# Nanobody design against a Zn-ribbon OB-fold protein

The target is a Zn-ribbon domain-containing OB-fold protein from Sphingomonadaceae.

Target sequence, possibly a single domain: MIEASPKDLDAPYWAALEQGRLNLPTCKNCGVWHWPPVSRCAECDSWGLDWHDIPLEGEIFSWTRTWHPFGGTEGLEKPFVTVVVAIPAAGNRRLMGLLEGVADTAPVPIGAAVKGRVSHTRYGETEIPTILWHLAARDGDAQ

Starting nanobody, numbered sequentially along the chain: QVQLQESGGGLVQPGGSLRLSCAASGTIISLYLMGWYRQAPGKERELVASIDYSGTTKYAESVEGRFTISRDNVKNTLYLQMNSLKPEDTAMYYCRDISYGSWGQGTQVTVSS

All structures and binding effects here are model predictions, and experiments could show something different.

## CDR2 and CDR3

What happens with Asp52 to Leu, Tyr53 to Ser and Ile98 to Phe? In the binder's CDR2, Asp52 and Tyr53 both hydrogen-bond to the backbone of target Asp53. In CDR3, Ile98 rests on target Trp33.

Result: The mutant ranks far worse than the parent sequence. It has no reliable placement on the target, and no swap can be blamed individually.

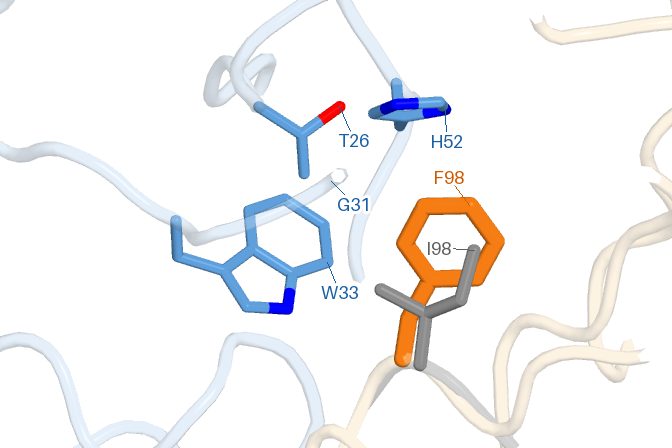
Ile98 to Phe near target Trp33 and His52, with the old side chain gray, the new one orange and target residues blue. Throughout, dashed lines are the polar contacts of just the one model drawn; the discussion ignores those that don't recur across predictions.

How do Ser54 to Tyr, Lys58 to Ala and Ile98 to Met fare together? Binder Ser54 touches target Asp53, Lys58 lies against target Asp50, and Ile98 meets target Trp33.

Result: The modelled interface deteriorates sharply. The binding geometry becomes uncertain, leaving the cause unresolved.

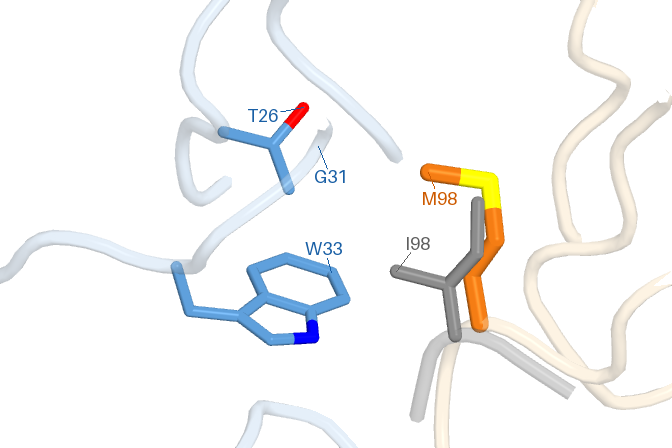
Ile98 to Met beside target Thr26, Gly31 and Trp33.

What about Tyr53 to Ser, Lys58 to Leu and Tyr100 to Leu? Binder Tyr53 covers target Asp53, Ile54 and Pro55, Lys58 meets target Asp50, and CDR3's Tyr100 touches target Pro88.

Result: This mutant underperforms badly in silico and finds no dependable pose. Losing the ring at binder position 53 may contribute, but that swap is not isolated.

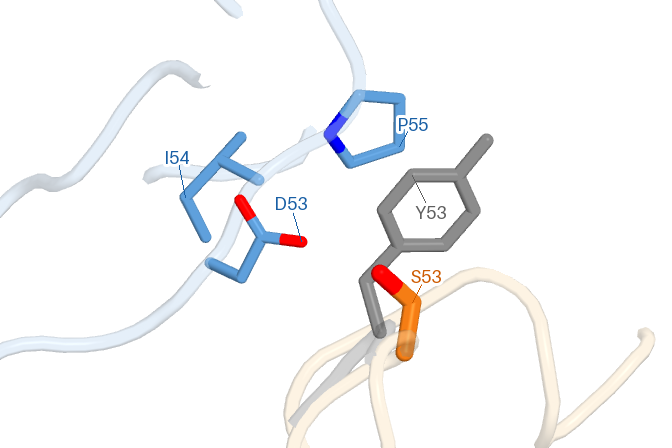
Tyr53 to Ser, overlaid on the parent's pose, with target Asp53, Ile54 and Pro55.

What does Ser99 to Asn do alone? This binder serine nestles against a target loop, hydrogen-bonding to the backbone at Ala89 and Gly91.

Result: The swap is predicted to weaken binding greatly. No trustworthy pose emerges; asparagine is also polar, but may be too large for so close an approach.

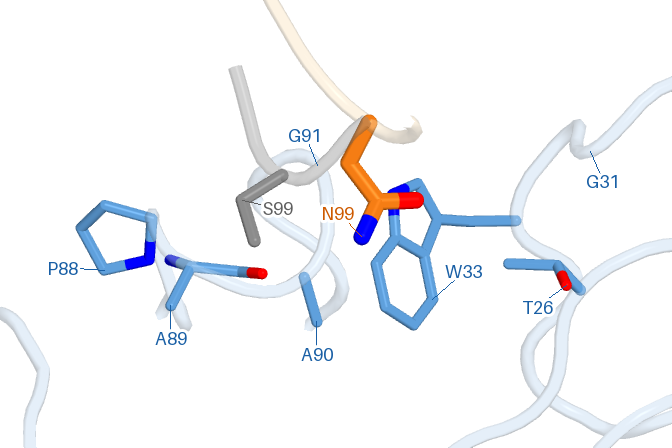
Ser99 to Asn, overlaid on the parent's pose, near target Trp33, Ala89 and Gly91.

## The patch around target Asp50

How does Lys58 to Tyr compare? The binder's lysine runs along target Asp50 and hydrogen-bonds to the backbone of target Trp51.

Result: It ranks far worse, with an uncertain pose. A broad, rigid ring may fit poorly where a flexible chain lay.

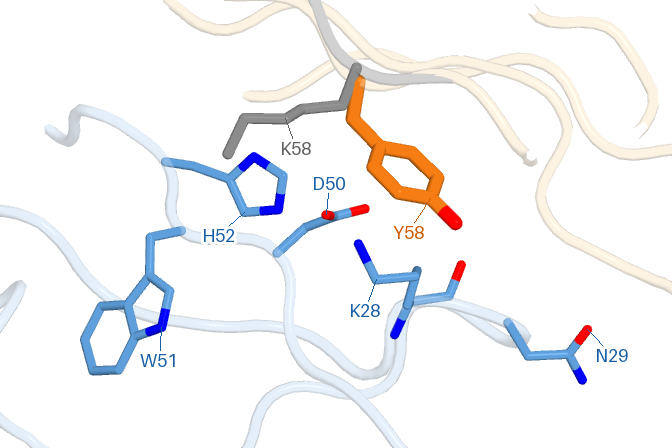
Lys58 to Tyr, overlaid on the parent's pose, near target Asp50, Trp51 and His52.

And Lys58 to Val? This puts a short, branched side chain in place of the same binder lysine, beside target Asp50 and Trp51.

Result: The mutant underperforms the parent sequence in silico. Its placement is also unreliable, and valine may simply lack the reach to meet target Asp50.

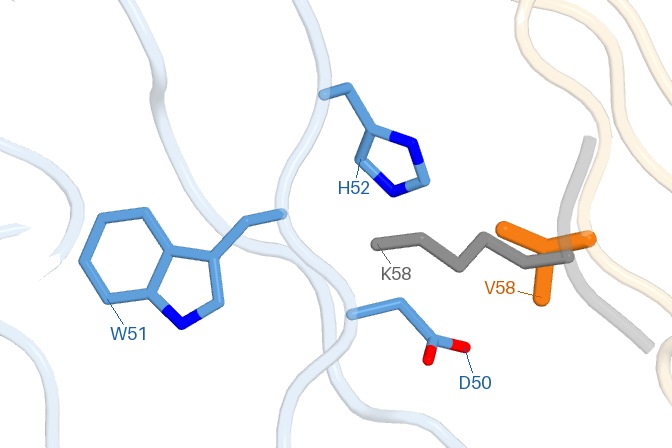
Lys58 to Val beside target Asp50, Trp51 and His52.

What follows from Ser50 to Asp? This serine in the binder's CDR2 only grazes target His52.

Result: The modelled interface deteriorates severely, and no clear pose remains. The new negative charge may be costly to bury, or may be repelled by nearby target Asp50.

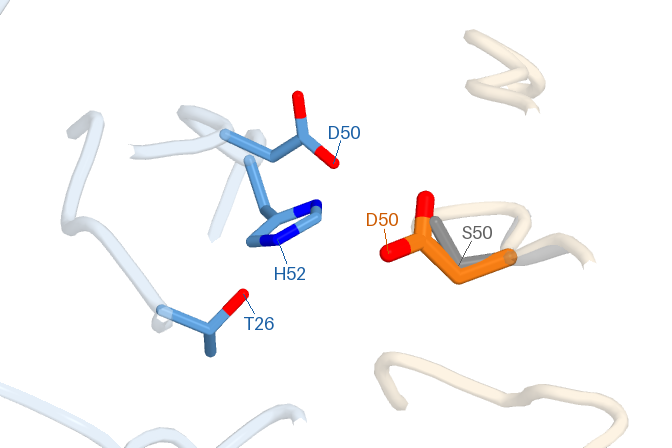
Ser50 to Asp, overlaid on the parent's pose, with target Thr26, Asp50 and His52.

## CDR1 and the neighbouring loops

What if Ser50 to Asp comes with Leu33 to Ile and Asp52 to Glu? Leu33, in the binder's CDR1, sits against target Trp33 and His52. Binder Ser50 and Asp52 also border that histidine.

Result: Binding is predicted to weaken greatly, again without a settled pose. Ser50 to Asp does this alone, so little can be learned about the other swaps.

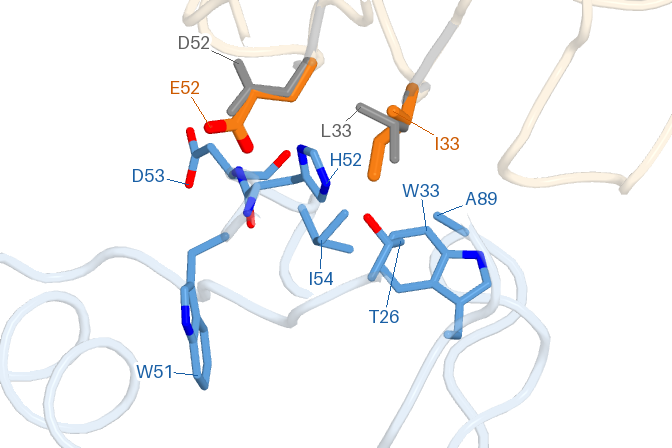
Leu33 to Ile and Asp52 to Glu, overlaid on the parent's pose, near target Trp33, His52 and Asp53.

How do Leu33 to His, Tyr53 to Lys and Ser99 to Tyr behave? These binder residues, one from each CDR, contact target Trp33, Pro55 and Ala89 respectively.

Result: The combination ranks far worse and cannot be placed with confidence. Crowding at binder position 99 is plausible, though any of the swaps could be responsible.

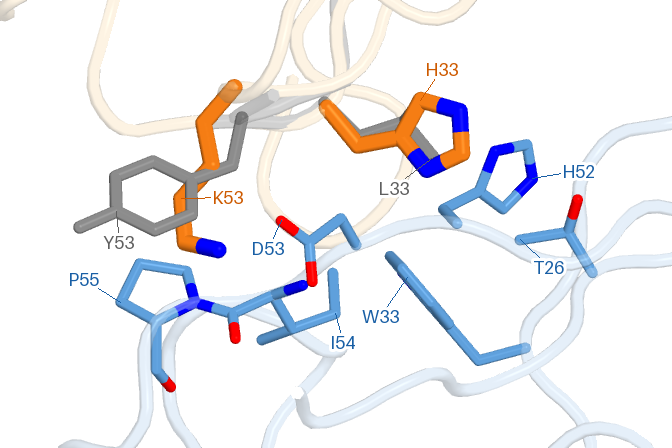
Tyr53 to Lys and Leu33 to His, overlaid on the parent's pose, with target Trp33, His52 and Pro55.

What is the effect of Leu31 to Arg? This leucine in the binder's CDR1 makes only glancing contact with target Pro55.

Result: The mutant outperforms the parent sequence in silico and takes its place. Arg31 forms a salt bridge with target Glu57. Its length and positive charge probably turn a marginal position into a useful one.

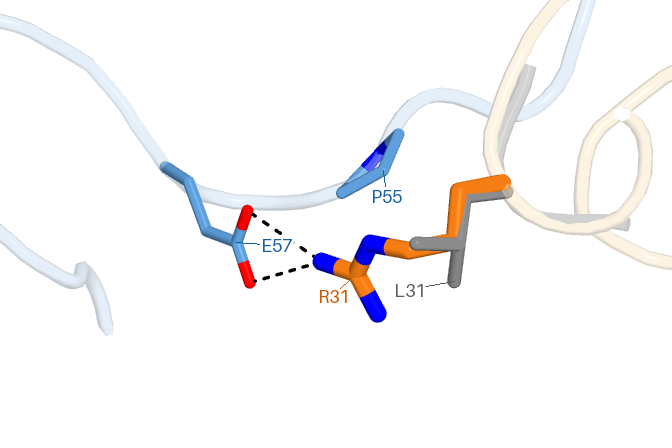
Leu31 to Arg with target Pro55 and Glu57.

What does Tyr100 to Thr change? The ring of this binder residue leans on target Pro88.

Result: The modelled interface improves, and the swap joins Arg31 in the parent sequence. Thr100 has no lasting target contact, while binder Ile98 now touches target Gly31. A smaller residue may let CDR3 settle, although the contacts do not fully explain the gain.

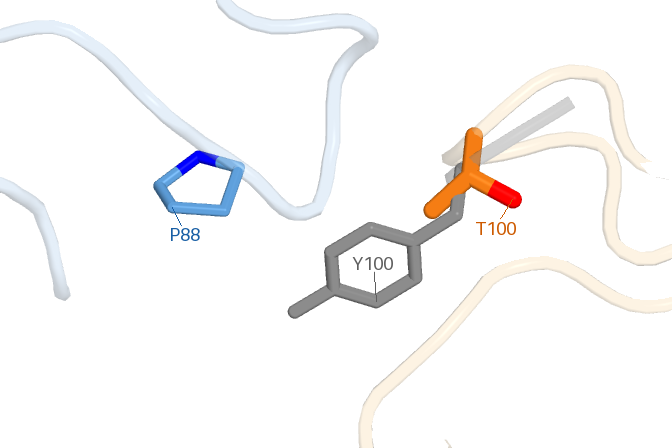
Tyr100 to Thr beside target Pro88.

## The strand around target Asp53

How do Ile29 to Val, Tyr53 to Phe and Lys58 to Leu work together? Binder Ile29, in CDR1, has no persistent target contact, and Tyr53 spans target Asp53 to Pro55. In this parent, Lys58 forms a salt bridge with target Asp50 and bonds to the target's Trp51 backbone.

Result: The mutant ranks better, and all three swaps carry forward. Phe53 keeps the tyrosine's packing and backbone hydrogen bond, suggesting that the hydroxyl is dispensable. Leu58 still lies against target Asp50 without the lysine's polar bonds, and Val29 makes no regular contact. The contacts do not reveal which swap helps.

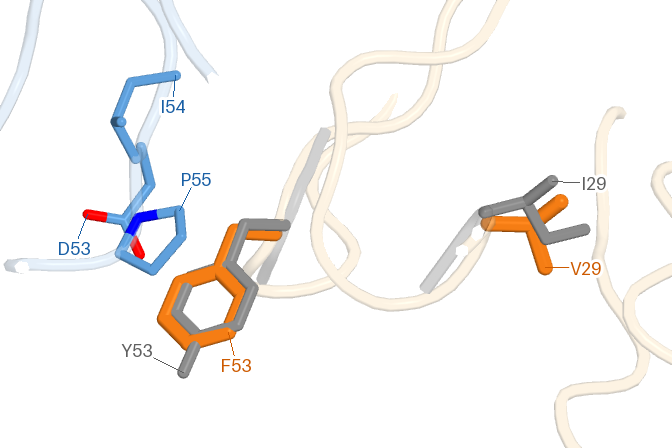
Tyr53 to Phe and Ile29 to Val, with target Asp53, Ile54 and Pro55.

What comes of Asp52 to Leu, Thr56 to Ser and Leu58 to Lys? In the binder's CDR2, Asp52 bonds to the backbone of target Asp53, Thr56 has no consistent contact, and Leu58 touches target Asp50.

Result: These swaps are predicted to weaken binding greatly. The nanobody shifts, bringing its framework residues Glu44 and Arg45 to target Asn29. Lys58 regains its bond to target Trp51, but the Arg31 salt bridge and Phe53 backbone bond disappear. Leu52 cannot make the aspartate's hydrogen bond, a likely but unisolated cause.

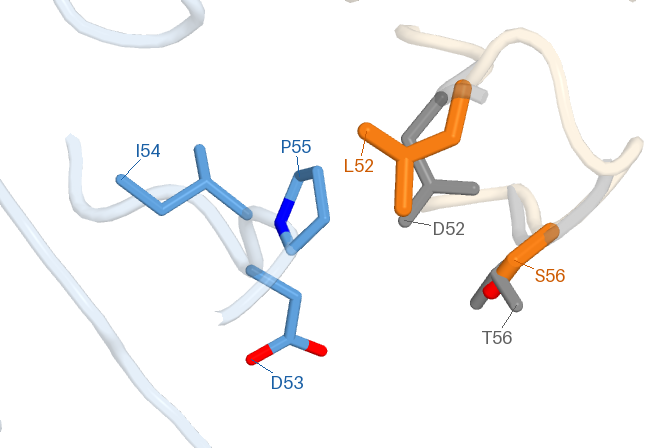
Asp52 to Leu and Thr56 to Ser near target Asp53, Ile54 and Pro55, with the parent overlaid on the new pose.

## The surface from target Trp33 to Pro55

How does Leu33 to Met fare? The binder's leucine fits against the rings of target Trp33 and His52.

Result: The mutant underperforms heavily in silico, with no convincing pose. Methionine is also hydrophobic, so leucine's compact, branched shape probably matters.

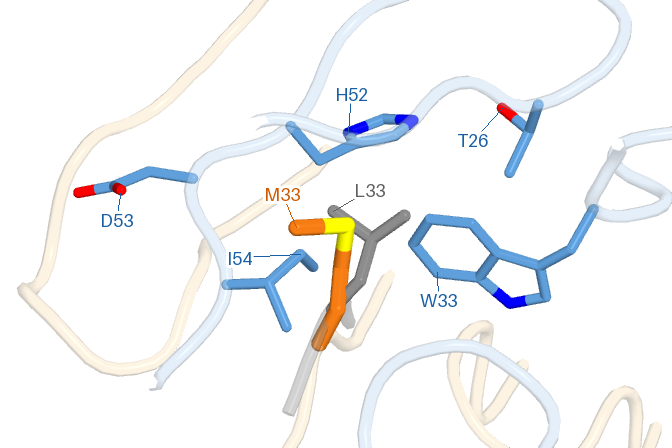
Leu33 to Met near target Trp33, His52 and Ile54.

What about Leu33 to Asn? This places a polar group of similar size at the binder's contact with target Trp33 and His52.

Result: It ranks far worse. The pose moves, and Asn33 bonds to the backbone of target Asp53. Binder Asp52 loses its own bond there and sits near that residue's like charge, while the Arg31 salt bridge breaks. The site appears to need hydrophobic character as well as shape.

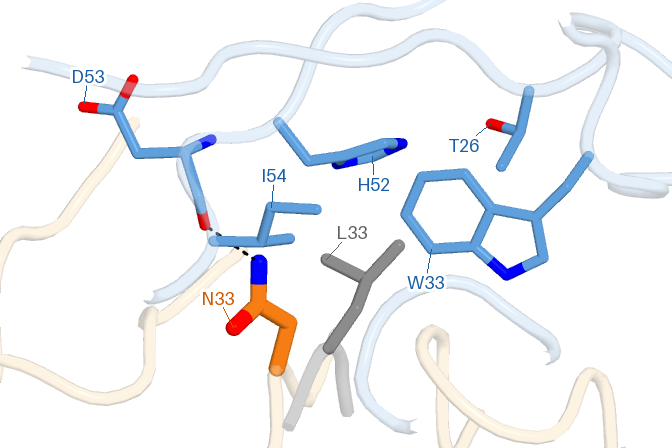
Leu33 to Asn near target Trp33, His52 and Asp53.

What happens with Phe53 to Gln? The binder's ring covers target Asp53, Ile54 and Pro55, while its backbone pairs with that of target Asp53.

Result: The modelled interface deteriorates markedly. In a displaced pose, Gln53 only brushes target Pro55 and Glu57, and binder Arg31 and Asp52 lose their bonds. The flat ring probably helps hold CDR2 in register with the target strand.

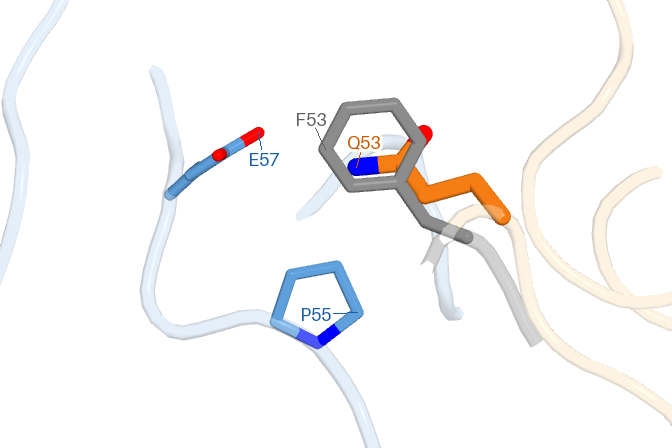
Phe53 to Gln near target Pro55 and Glu57, with the parent overlaid on the new pose.

What does Ile98 to Pro do? This binder residue hydrogen-bonds through its backbone to target Trp33.

Result: Binding is predicted to weaken substantially. Pro98 keeps that bond, but neighbouring binder Ser99 loses its own backbone bond to target Trp33. Proline's constrained ring may distort the loop.

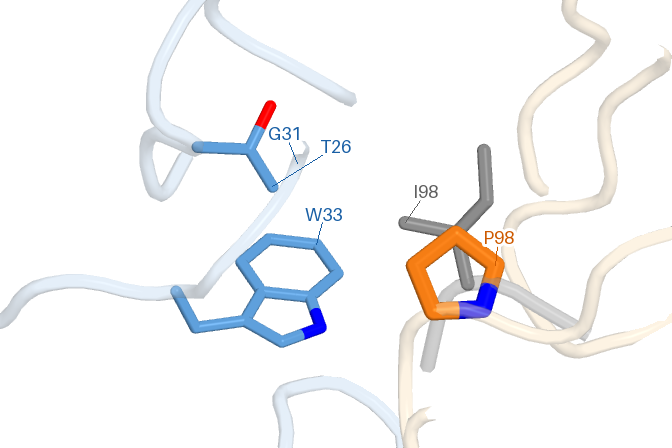
Ile98 to Pro beside target Thr26, Gly31 and Trp33.

## What this target wants

The best design carries Ile29 to Val, Leu31 to Arg, Tyr53 to Phe, Lys58 to Leu and Tyr100 to Thr. It ranks far better than the starting nanobody, and its interface is predicted with confidence.

Final sequence: QVQLQESGGGLVQPGGSLRLSCAASGTIVSRYLMGWYRQAPGKERELVASIDFSGTTLYAESVEGRFTISRDNVKNTLYLQMNSLKPEDTAMYYCRDISTGSWGQGTQVTVSS

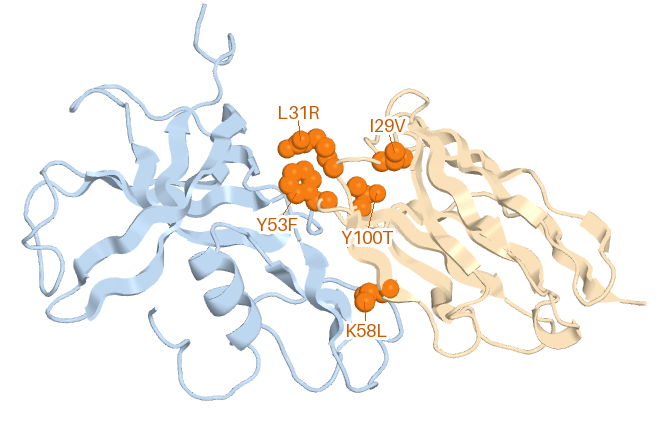
The final complex, with the target pale blue, the binder pale orange and side chains that differ from the start as orange spheres.

The predictions favor a binder that pairs with the target strand at Asp53 while packing around target Trp33 and His52. That means keeping leucine at binder position 33, an aromatic ring at 53 and probably the hydrogen-bonding aspartate at 52. Arginine at binder position 31 adds a salt bridge to target Glu57, and leucine at 58 suits the final combination.

In CDR3, they favor Ile98 and a small Ser99, which make backbone bonds to target Trp33, with the serine also fitting against target Ala89 and Gly91. Threonine is preferred over tyrosine at binder position 100.

The binder swaps predicted to be harmful on their own, and so best avoided, are methionine or asparagine at 33, aspartate at 50, glutamine at 53, tyrosine or valine at 58, proline at 98 and asparagine at 99.